The target was the 8-oxo-dGTP pyrophosphatase MutT (NUDIX family) from Nonomuraea.

Target sequence: MPPLHTPRPGPALPSPAGGVMGEAGQLLPFDLLKAQVKANLALLRPVSAPVGDGLRRAAVAVCVLRDGERPPYTIVIKRAARGRNAGQWALPGGRLEDGEQATEGALRELAEETAVTGMEVAGVLDDYVTDSGFVITPVVAFGGPADPRPDAREVASVHRVPLDRLLAPGVPRWNQGLLQMPLGPGIVIHAPTGAILWQFAEVALRGRELRVSGVSQPHWTRT

Starting minibinder: DEDDEFYRRFFTEVRIVIRNLVRAIRFLREDPGDRDFAALVRYDIDRLRALFPAAIRYRAARR

Folding the sequences together gives this model.
């Protein structure tokens, strides 16, 4: 809207390059968003952790899903009440099968746990070595529209997180030396998942450099 | 002042857009069929093209 008599604010420059936010503070259209994320991930040169004595391989999916005219979203899950990680916030994912690549494993687990399929891999983030002995490779992938649904055997609930929520003021925050990703009512996520999402936001979405291997897990996530 | 801030942002943005354009072109050369990198090249070219008319309009408005 051209203002008739409004004061002249500082002149409009095109939005900063390298990030996924356009001029009006809106995310880029989905296909340009994907292209920018792919380029940002290609520049990261992800750190692969060696798998040594006692370490096991896992992969998780940072998925980005179309939502019609609404902003795209990622998903987080709450683990079912049984098993080692009962009730924890997580990204879809799990242990890799023998001979399985991280990209294959992340997308397989995403489909099994949430029914989300048809994804295109955009790249990977740094491996995160958990206190419990997993080397987690986060895989970033684009797709949709989809209707994510929990597989009740493994997943208590599936939650949509609009992508711009990751970029909101107050995300991340630090509480008593621990990283928190406050992503919605009742959704406060710590490392490992929170650290992975923080790197996703800074590297993939903002086009910045960030490593998260030094981000500490709370003791209750070390099962 | 406002003029210093505008031109500082302008030259910063020009450098960033050129860097990103060069990177997108390099990625496209390595994978010429990639529609995403092709779209990104076009987008960065359009952004670069938009920067200079904006600066010209700014200077004209300040006279």
């Amino acid at each position: 809207m051209p203002p008739l008599h409004t004061p002249r604010p500082g002149p409009a420059l095109p939005s900063p390059a390298g990030g996924v936010m356009g001029e009006a503070g809106q995310l880029l259209p989905f296909d340009l968003l994907k292209a920018q994320v792919k380029a940002n991930l290609a520049l990261l040169r992800p750190v692969s952790a060696p798998v040594g004595d006692g370490l096991r391989r896992a992969a998780v999916a940072v998925c980005v899903l179309r939502d019609g005219e609404r902003p795209p979203y990622t998903i987080v899950i709450k683990r079912a009440a049984r098993g080692r990680n009962a009730g924890q916030w997580a990204l879809p994912g799990g242990r890799l099968e023998d001979g399985e690549q991280a990209t294959e494993g992340a997308l397989r687990e995403l489909a099994e746990e949430t029914a989300v399929t048809g994804m295109e891999v955009a790249g990977v983030l740094d491996d995160y070595v958990t206190d419990s002995g997993f080397v987690i490779t986060p895989v970033v992938a684009f797709g949709g529209p989809a209707d994510p649904r929990p597989d009740a055997r493994e997943v208590a609930s599936v939650h949509r997180v609009p992508l711009d929520r990751l970029l909101a003021p107050g995300v991340p925050r630090w509480n008593q030396g621990l990283l928190q990703m406050p992503l919605g009512p009742g959704i406060v996520i710590h490392a490992p998942t929170g650290a992975i999402l923080w790197q996703f936001a800074e590297v993939a979405l903002r086009g910045r450099e960030l490593r998260v291997s030094g981000v500490s897990q709370p003791h209750w996530t070390r099962t | 002042d406002e003029d210093d801030e505008f031109y500082r942002r302008f030259f910063t943005e020009v450098r960033i857009v050129i860097r990103n354009l060069v990177r997108a072109i390099r990625f496209l050369r390595e994978d010429p069929g990639d529609r995403d990198f092709a779209a990104l090249v076009r987008y960065d070219i359009d952004r670069l093209r938009a920067l200079f008319p904006a600066a010209i309009r700014y200077r004209a408005a300040r006279r």

All structures and binding effects described here were predicted by computation, not measured in a laboratory.

## Mutant 1: Glu13 and Tyr43

Engineered into the starting binder, the first parent, phenylalanine in place of Glu13 and lysine in place of Tyr43 loosened predicted binding. Glu13, in helix 1, had lain against target Pro16 and hydrogen-bonded to the backbone of target Ala17; Tyr43, in helix 2, had covered target Leu28 and Leu32. The mutant could not be placed reliably, but phenylalanine cannot make that bond, and lysine probably suited the leucines poorly.

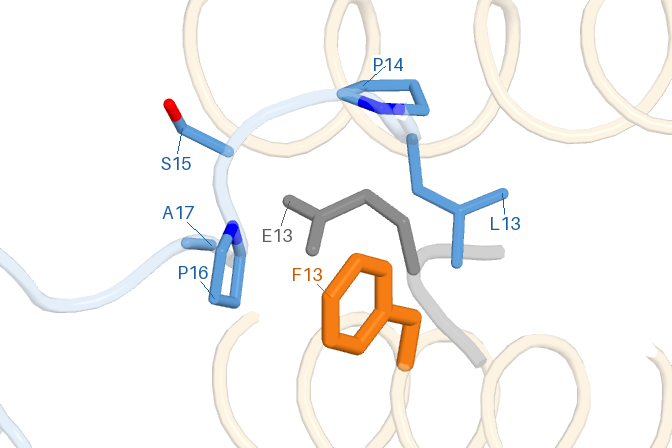
Phenylalanine (orange) in place of Glu13 (gray), beside target Leu13 through Ala17 (blue). Only one of the repeated predictions is pictured each time, with dashes for its possible hydrogen bonds; the text goes by what most predictions agree on, which may be fewer bonds.

## Mutant 2: Asp34 and Ala50

The verdict on glutamate in place of Asp34 and isoleucine in place of Ala50 was reduced predicted binding. Asp34, in a binder loop, had formed a salt bridge with target Lys38, while Ala50 had grazed target Pro14. The charge was conserved and the new geometry uncertain, so the contacts offered no clear explanation.

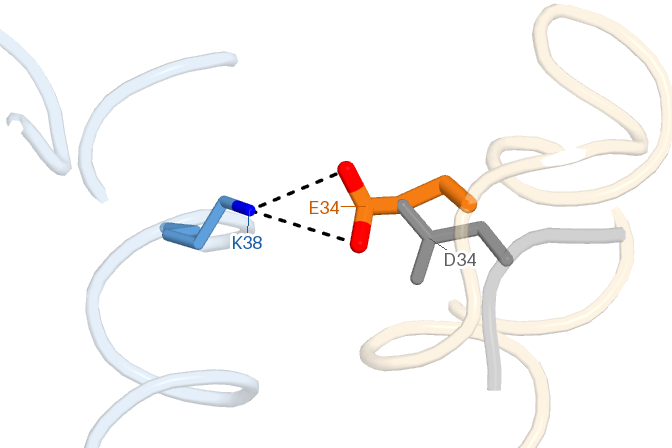
Glutamate in place of Asp34, with target Lys38.

## Mutant 3: Phe10, Glu13, Asp36 and Tyr43

Weaker binding was computed for isoleucine in place of Phe10, lysine in place of Glu13, leucine in place of Asp36 and glutamate in place of Tyr43. Phe10 had only brushed target Leu13, but Asp36 had paired with target Lys34 and Lys38, despite the target's nearby Glu120. No dependable structure emerged. Lost salt bridges, charge reversal at binder position 13 and a carboxylate facing leucines were all plausible costs.

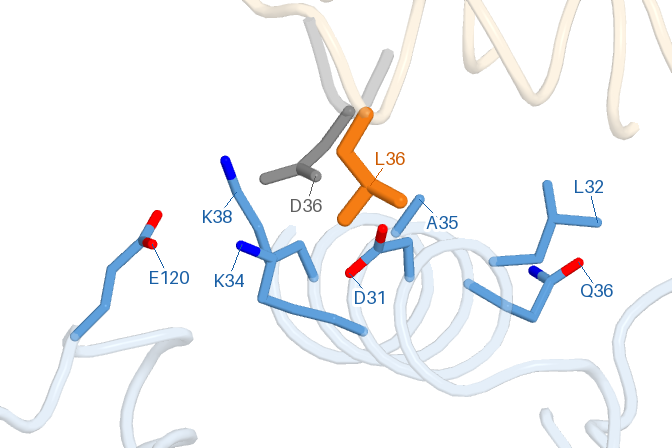
Leucine in place of Asp36, overlaid on the parent's pose near target Lys34, Lys38 and Glu120.

## Mutant 4: Glu13 and Leu40

With methionine in place of both Glu13 and Leu40, binding was expected to be weaker than the parent's. Leu40 had rested on Ala35 and Gln36 of a target helix. Neither methionine could be located with confidence, although losing the glutamate's hydrogen bond or the leucine's compact shape may have mattered.

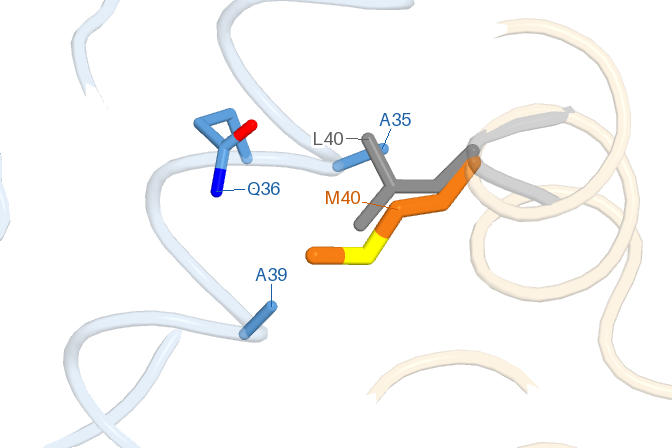
Methionine in place of Leu40, overlaid on the parent's pose near target Ala35, Gln36 and Ala39.

## Mutant 5: Arg23 and Phe27

Introduced together, histidine in place of Arg23 and valine in place of Phe27 roughly preserved predicted binding. Arg23 had touched target Leu43, and Phe27 had spanned target Ala39, Ala42 and Leu43. The new arrangement was uncertain, but the result suggested that the large ring was dispensable or its loss compensated. The parent was retained.

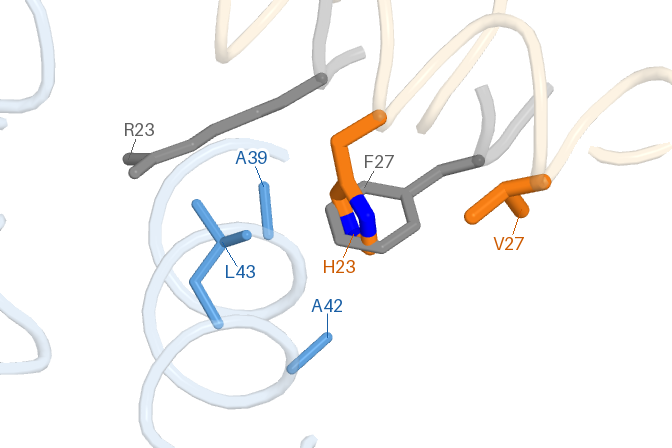
Histidine in place of Arg23 and valine in place of Phe27, with target Ala39, Ala42 and Leu43.

## Mutant 6: Leu40 and Arg47

For methionine in place of Leu40 and leucine in place of Arg47, the computed verdict was reduced binding. Arg47 had donated a hydrogen bond to the backbone of target Ser15, which a leucine side chain cannot do. No reliable pose was available, and methionine at binder position 40, although now part of two setbacks, had not been tested alone.

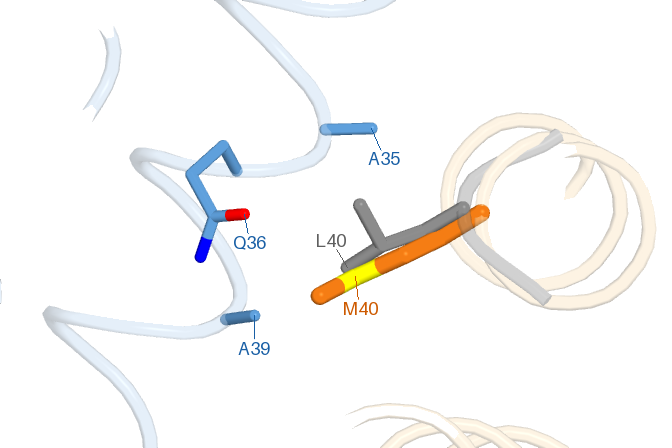
Methionine in place of Leu40, with target Ala35, Gln36 and Ala39.

## Mutant 7: Arg23 and Arg47

Tighter binding was computed for phenylalanine in place of Arg23 and lysine in place of Arg47. Whereas Arg23 had reached only target Leu43, Phe23 covered target Ala39, Ala42 and Leu43, taking over from binder Phe27. This nonpolar patch plausibly preferred a ring to a charged group.

Lys47 kept the backbone bond to target Ser15, added one to its side chain and lay against target Ala17. Binder Ala54 also gained contact with target Leu13. The replacements' separate contributions were unknown, and both passed into the new parent.

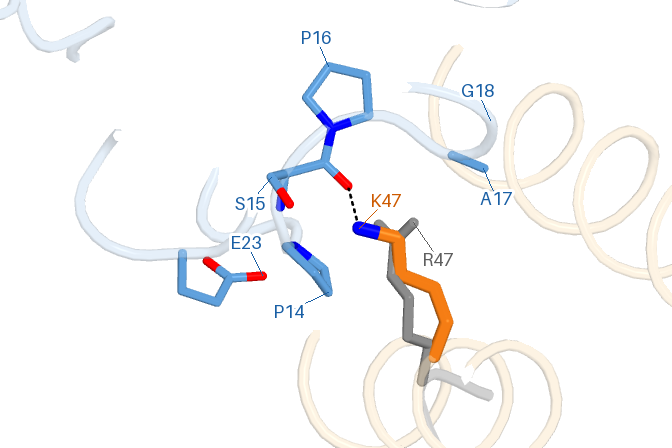
Lysine in place of Arg47, with target Pro14 through Gly18 and Glu23.

## Mutant 8: Phe6 and Ala54

The mutant with lysine in place of Phe6 and methionine in place of Ala54 was expected to bind more weakly than its parent. Phe6 had lain against target Pro11 and Leu13, and Ala54 against the same leucine. The mutant's position was unresolved; either charge or added bulk could have disturbed packing on this nonpolar stretch of loop.

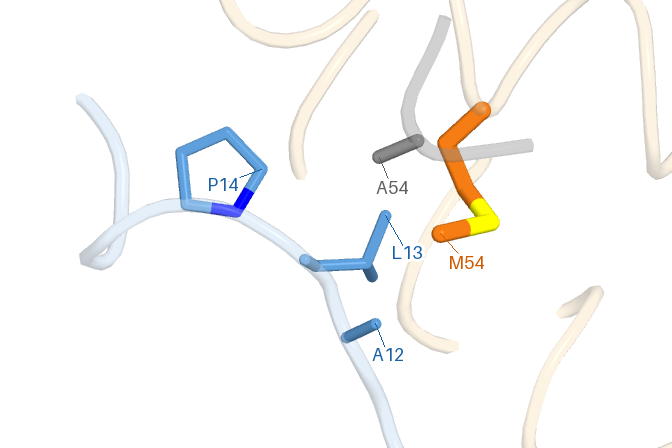
Methionine in place of Ala54, overlaid on the parent's pose near target Ala12, Leu13 and Pro14.

## Mutant 9: Arg9 and Tyr43

Built into the parent, alanine in place of Arg9 and leucine in place of Tyr43 loosened modelled binding. Arg9 had leaned on target Leu13, and Tyr43 on target Leu28 and Leu32. The new contacts could not be established, but the smaller side chains may have covered these leucines less fully.

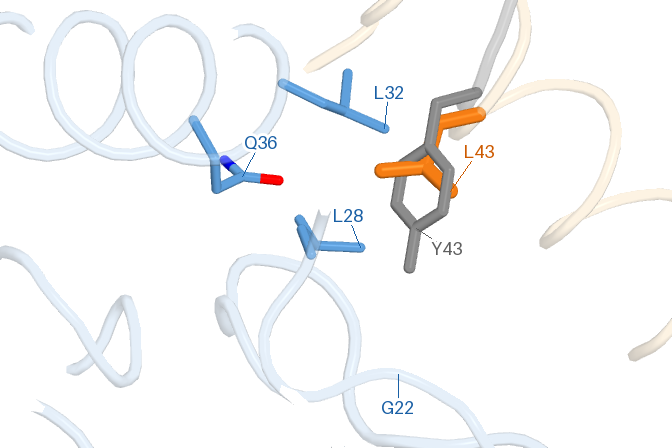
Leucine in place of Tyr43, with target Gly22, Leu28, Leu32 and Gln36.

## Mutant 10: Phe37, Tyr43, Lys47 and Ala50

The verdict on tryptophan in place of Phe37, glycine in place of Tyr43, arginine in place of Lys47 and arginine in place of Ala50 was greatly reduced predicted binding. Phe37 had met target Lys38 and Ala39, where tryptophan might have been too large. Glycine removed the ring facing the target leucines and also tends to destabilize helices. With four replacements and no trustworthy structure, the cause remained open.

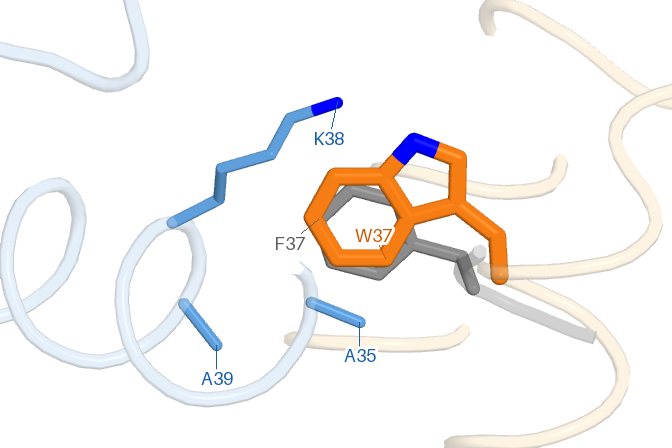
Tryptophan in place of Phe37, overlaid on the parent's pose near target Ala35, Lys38 and Ala39.

## Mutant 11: Arg9 and Asp46

Much tighter binding was computed for glutamate in place of Arg9 and arginine in place of Asp46. Glu9 kept the contact with target Leu13 and formed a salt bridge with target Arg208. Binder Glu13 also paired with that arginine and bonded to the backbone of target Gly18, while binder Asp36 lost its bridge to target Lys34.

Asp46 had made no steady contact, and Arg46 merely skimmed target Glu23. Charge complementarity around target Arg208 therefore seemed the likelier explanation, although neither replacement was isolated. This mutant became the parent.

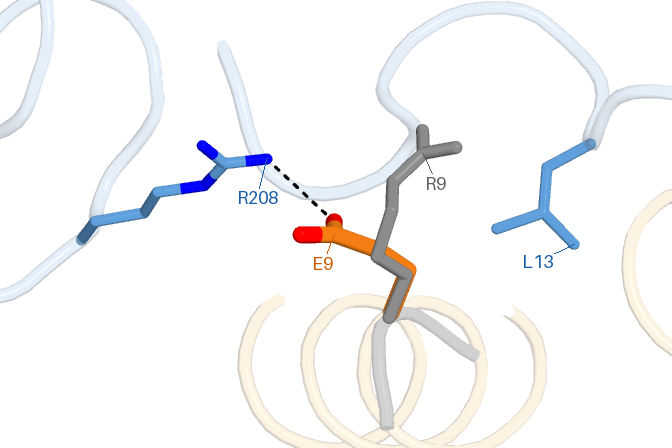
Glutamate in place of Arg9 near target Leu13 and Arg208, with the old binder overlaid on the new pose.

## Mutant 12: Val17 and Ala39

With phenylalanine in place of Val17 and proline in place of the binder's Ala39, binding was expected to be far weaker than the parent's. The valine had lightly touched target Ala17 and Gly18, and the alanine had rested on target Leu32. No clear pose resulted, but the ring may have crowded the target loop, and proline may have distorted helix 2.

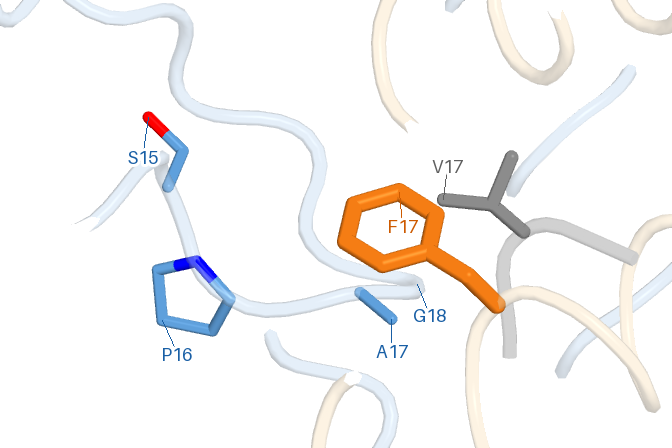
Phenylalanine in place of Val17, with target Ser15 through Gly18.

## Mutant 13: Val17 and Tyr43

Engineered into the parent, lysine in place of Val17 and isoleucine in place of Tyr43 sharply loosened predicted binding. Tyr43 had contacted target Gly22, Leu28 and Leu32. Although the mutant could not be positioned securely, a branched side chain may have substituted poorly for the flat ring, and lysine may have been hard to accommodate beside the target loop.

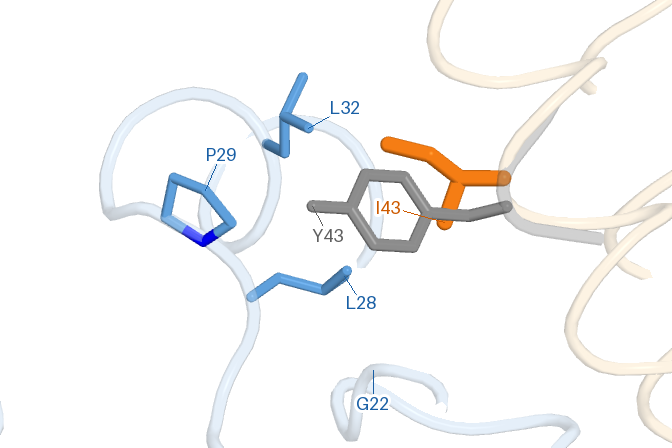
Isoleucine in place of Tyr43, overlaid on the parent's pose near target Gly22, Leu28, Pro29 and Leu32.

## Mutant 14: Phe6 and Arg46

For isoleucine in place of both Phe6 and Arg46, the computed verdict was greatly reduced binding. Phe6 had packed against target Leu13, whereas Arg46 had scarcely reached target Glu23. The new interface was undetermined. This second setback on replacing Phe6 suggested that its ring mattered, without excluding a role for the arginine's charge.

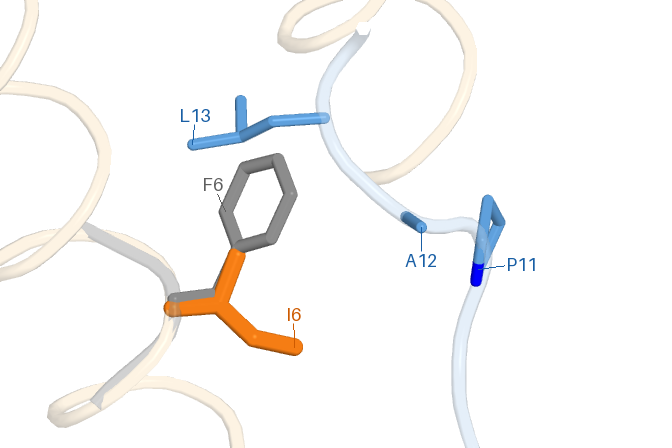
Isoleucine in place of Phe6, overlaid on the parent's pose near target Pro11, Ala12 and Leu13.

## Mutant 15: Thr12, Tyr43, Lys47 and Ala50

Tighter binding was computed for leucine in place of Thr12, histidine in place of Tyr43, arginine in place of Lys47 and glutamate in place of Ala50. Thr12 had lacked a steady partner; Leu12 lay against target Arg208, which binder Ile16 relinquished. His43 kept only target Leu28 of the tyrosine's partners but hydrogen-bonded to the backbone of target Gly19, suggesting that a small polar ring could serve both surfaces.

Arg47 bonded to the backbone of target Pro14 and Ser15, whereas Lys47 had by then engaged target Ala17 and Met21. Glu50, like alanine, only grazed target Pro14, and binder Asn20 gained packing on target Gln36. All four replacements entered the new parent, with credit undivided.

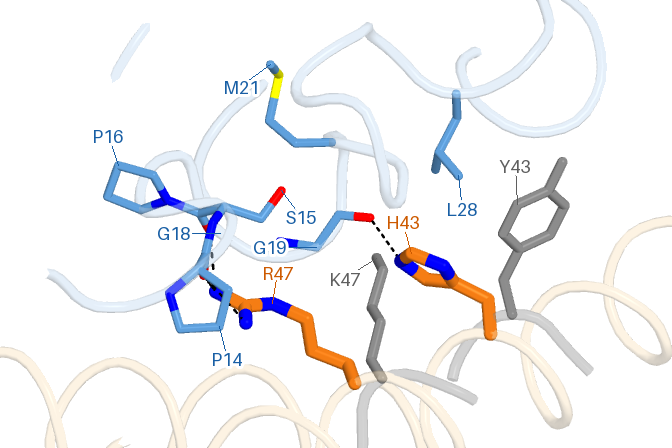
Histidine in place of Tyr43 and arginine in place of Lys47, with target Pro14, Ser15, Gly19 and Leu28.

## Mutant 16: Glu2 and Asp44

With proline in place of Glu2 and histidine in place of Asp44, binding was expected to be far weaker than the parent's. Glu2 had hydrogen-bonded to the backbone of target Gly10, whereas Pro2 made no lasting contact. His44, unlike the unengaged aspartate, touched target Gly19 and bonded to target Gln36, but binder Phe37 lost target Ala39. The added contacts apparently did not offset the losses.

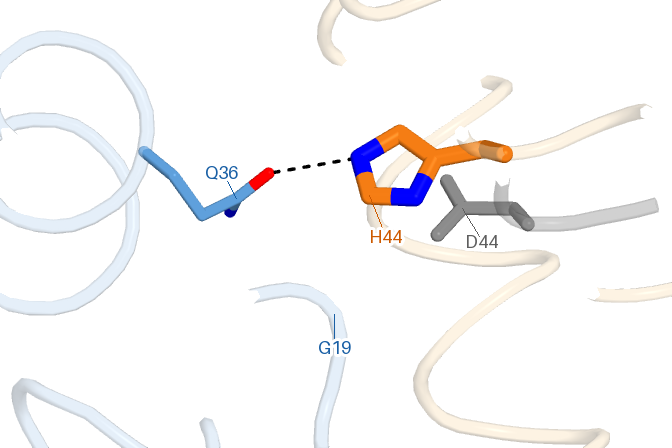
Histidine in place of Asp44, with target Gly19 and Gln36.

## The resulting binder

The best design was mutant 15: DEDDEFYREFFLEVRIVIRNLVFAIRFLREDPGDRDFAALVRHDIRRLRELFPAAIRYRAARR

Its interface was modelled with confidence, and its predicted binding was far stronger than the starting binder's. It carried Glu9, Leu12, Phe23, His43, Arg46 and Glu50, with position 47 restored to arginine.

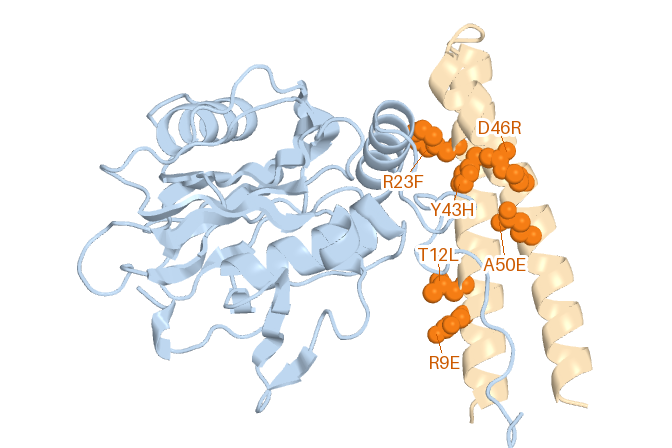
The whole final complex, with the target pale blue, the binder pale orange and side chains that differ from the start as orange spheres.

The predictions favored nonpolar side chains along the target helix: binder Phe23, Phe37, Ala39 and Leu40 together covered its face from Leu32 to Leu43. The target's proline-rich loop called for rings and hydrogen bonds, with binder Phe6 and Phe10 against target Leu13, and binder Glu2, Glu13, His43, Arg47 and Arg62 bonding to its backbone. Near target Arg208, the favored designs offered an acidic residue at position 9 and then leucine at 12, although the earlier salt bridges were not among the final model's main contacts.

Since replacements always came in combination, the warnings were tentative. The predictions disfavored mutants that gave up binder Phe6 or Glu13, enlarged Val17, put methionine at position 40, lacked a ring at 43, or introduced proline into either helix.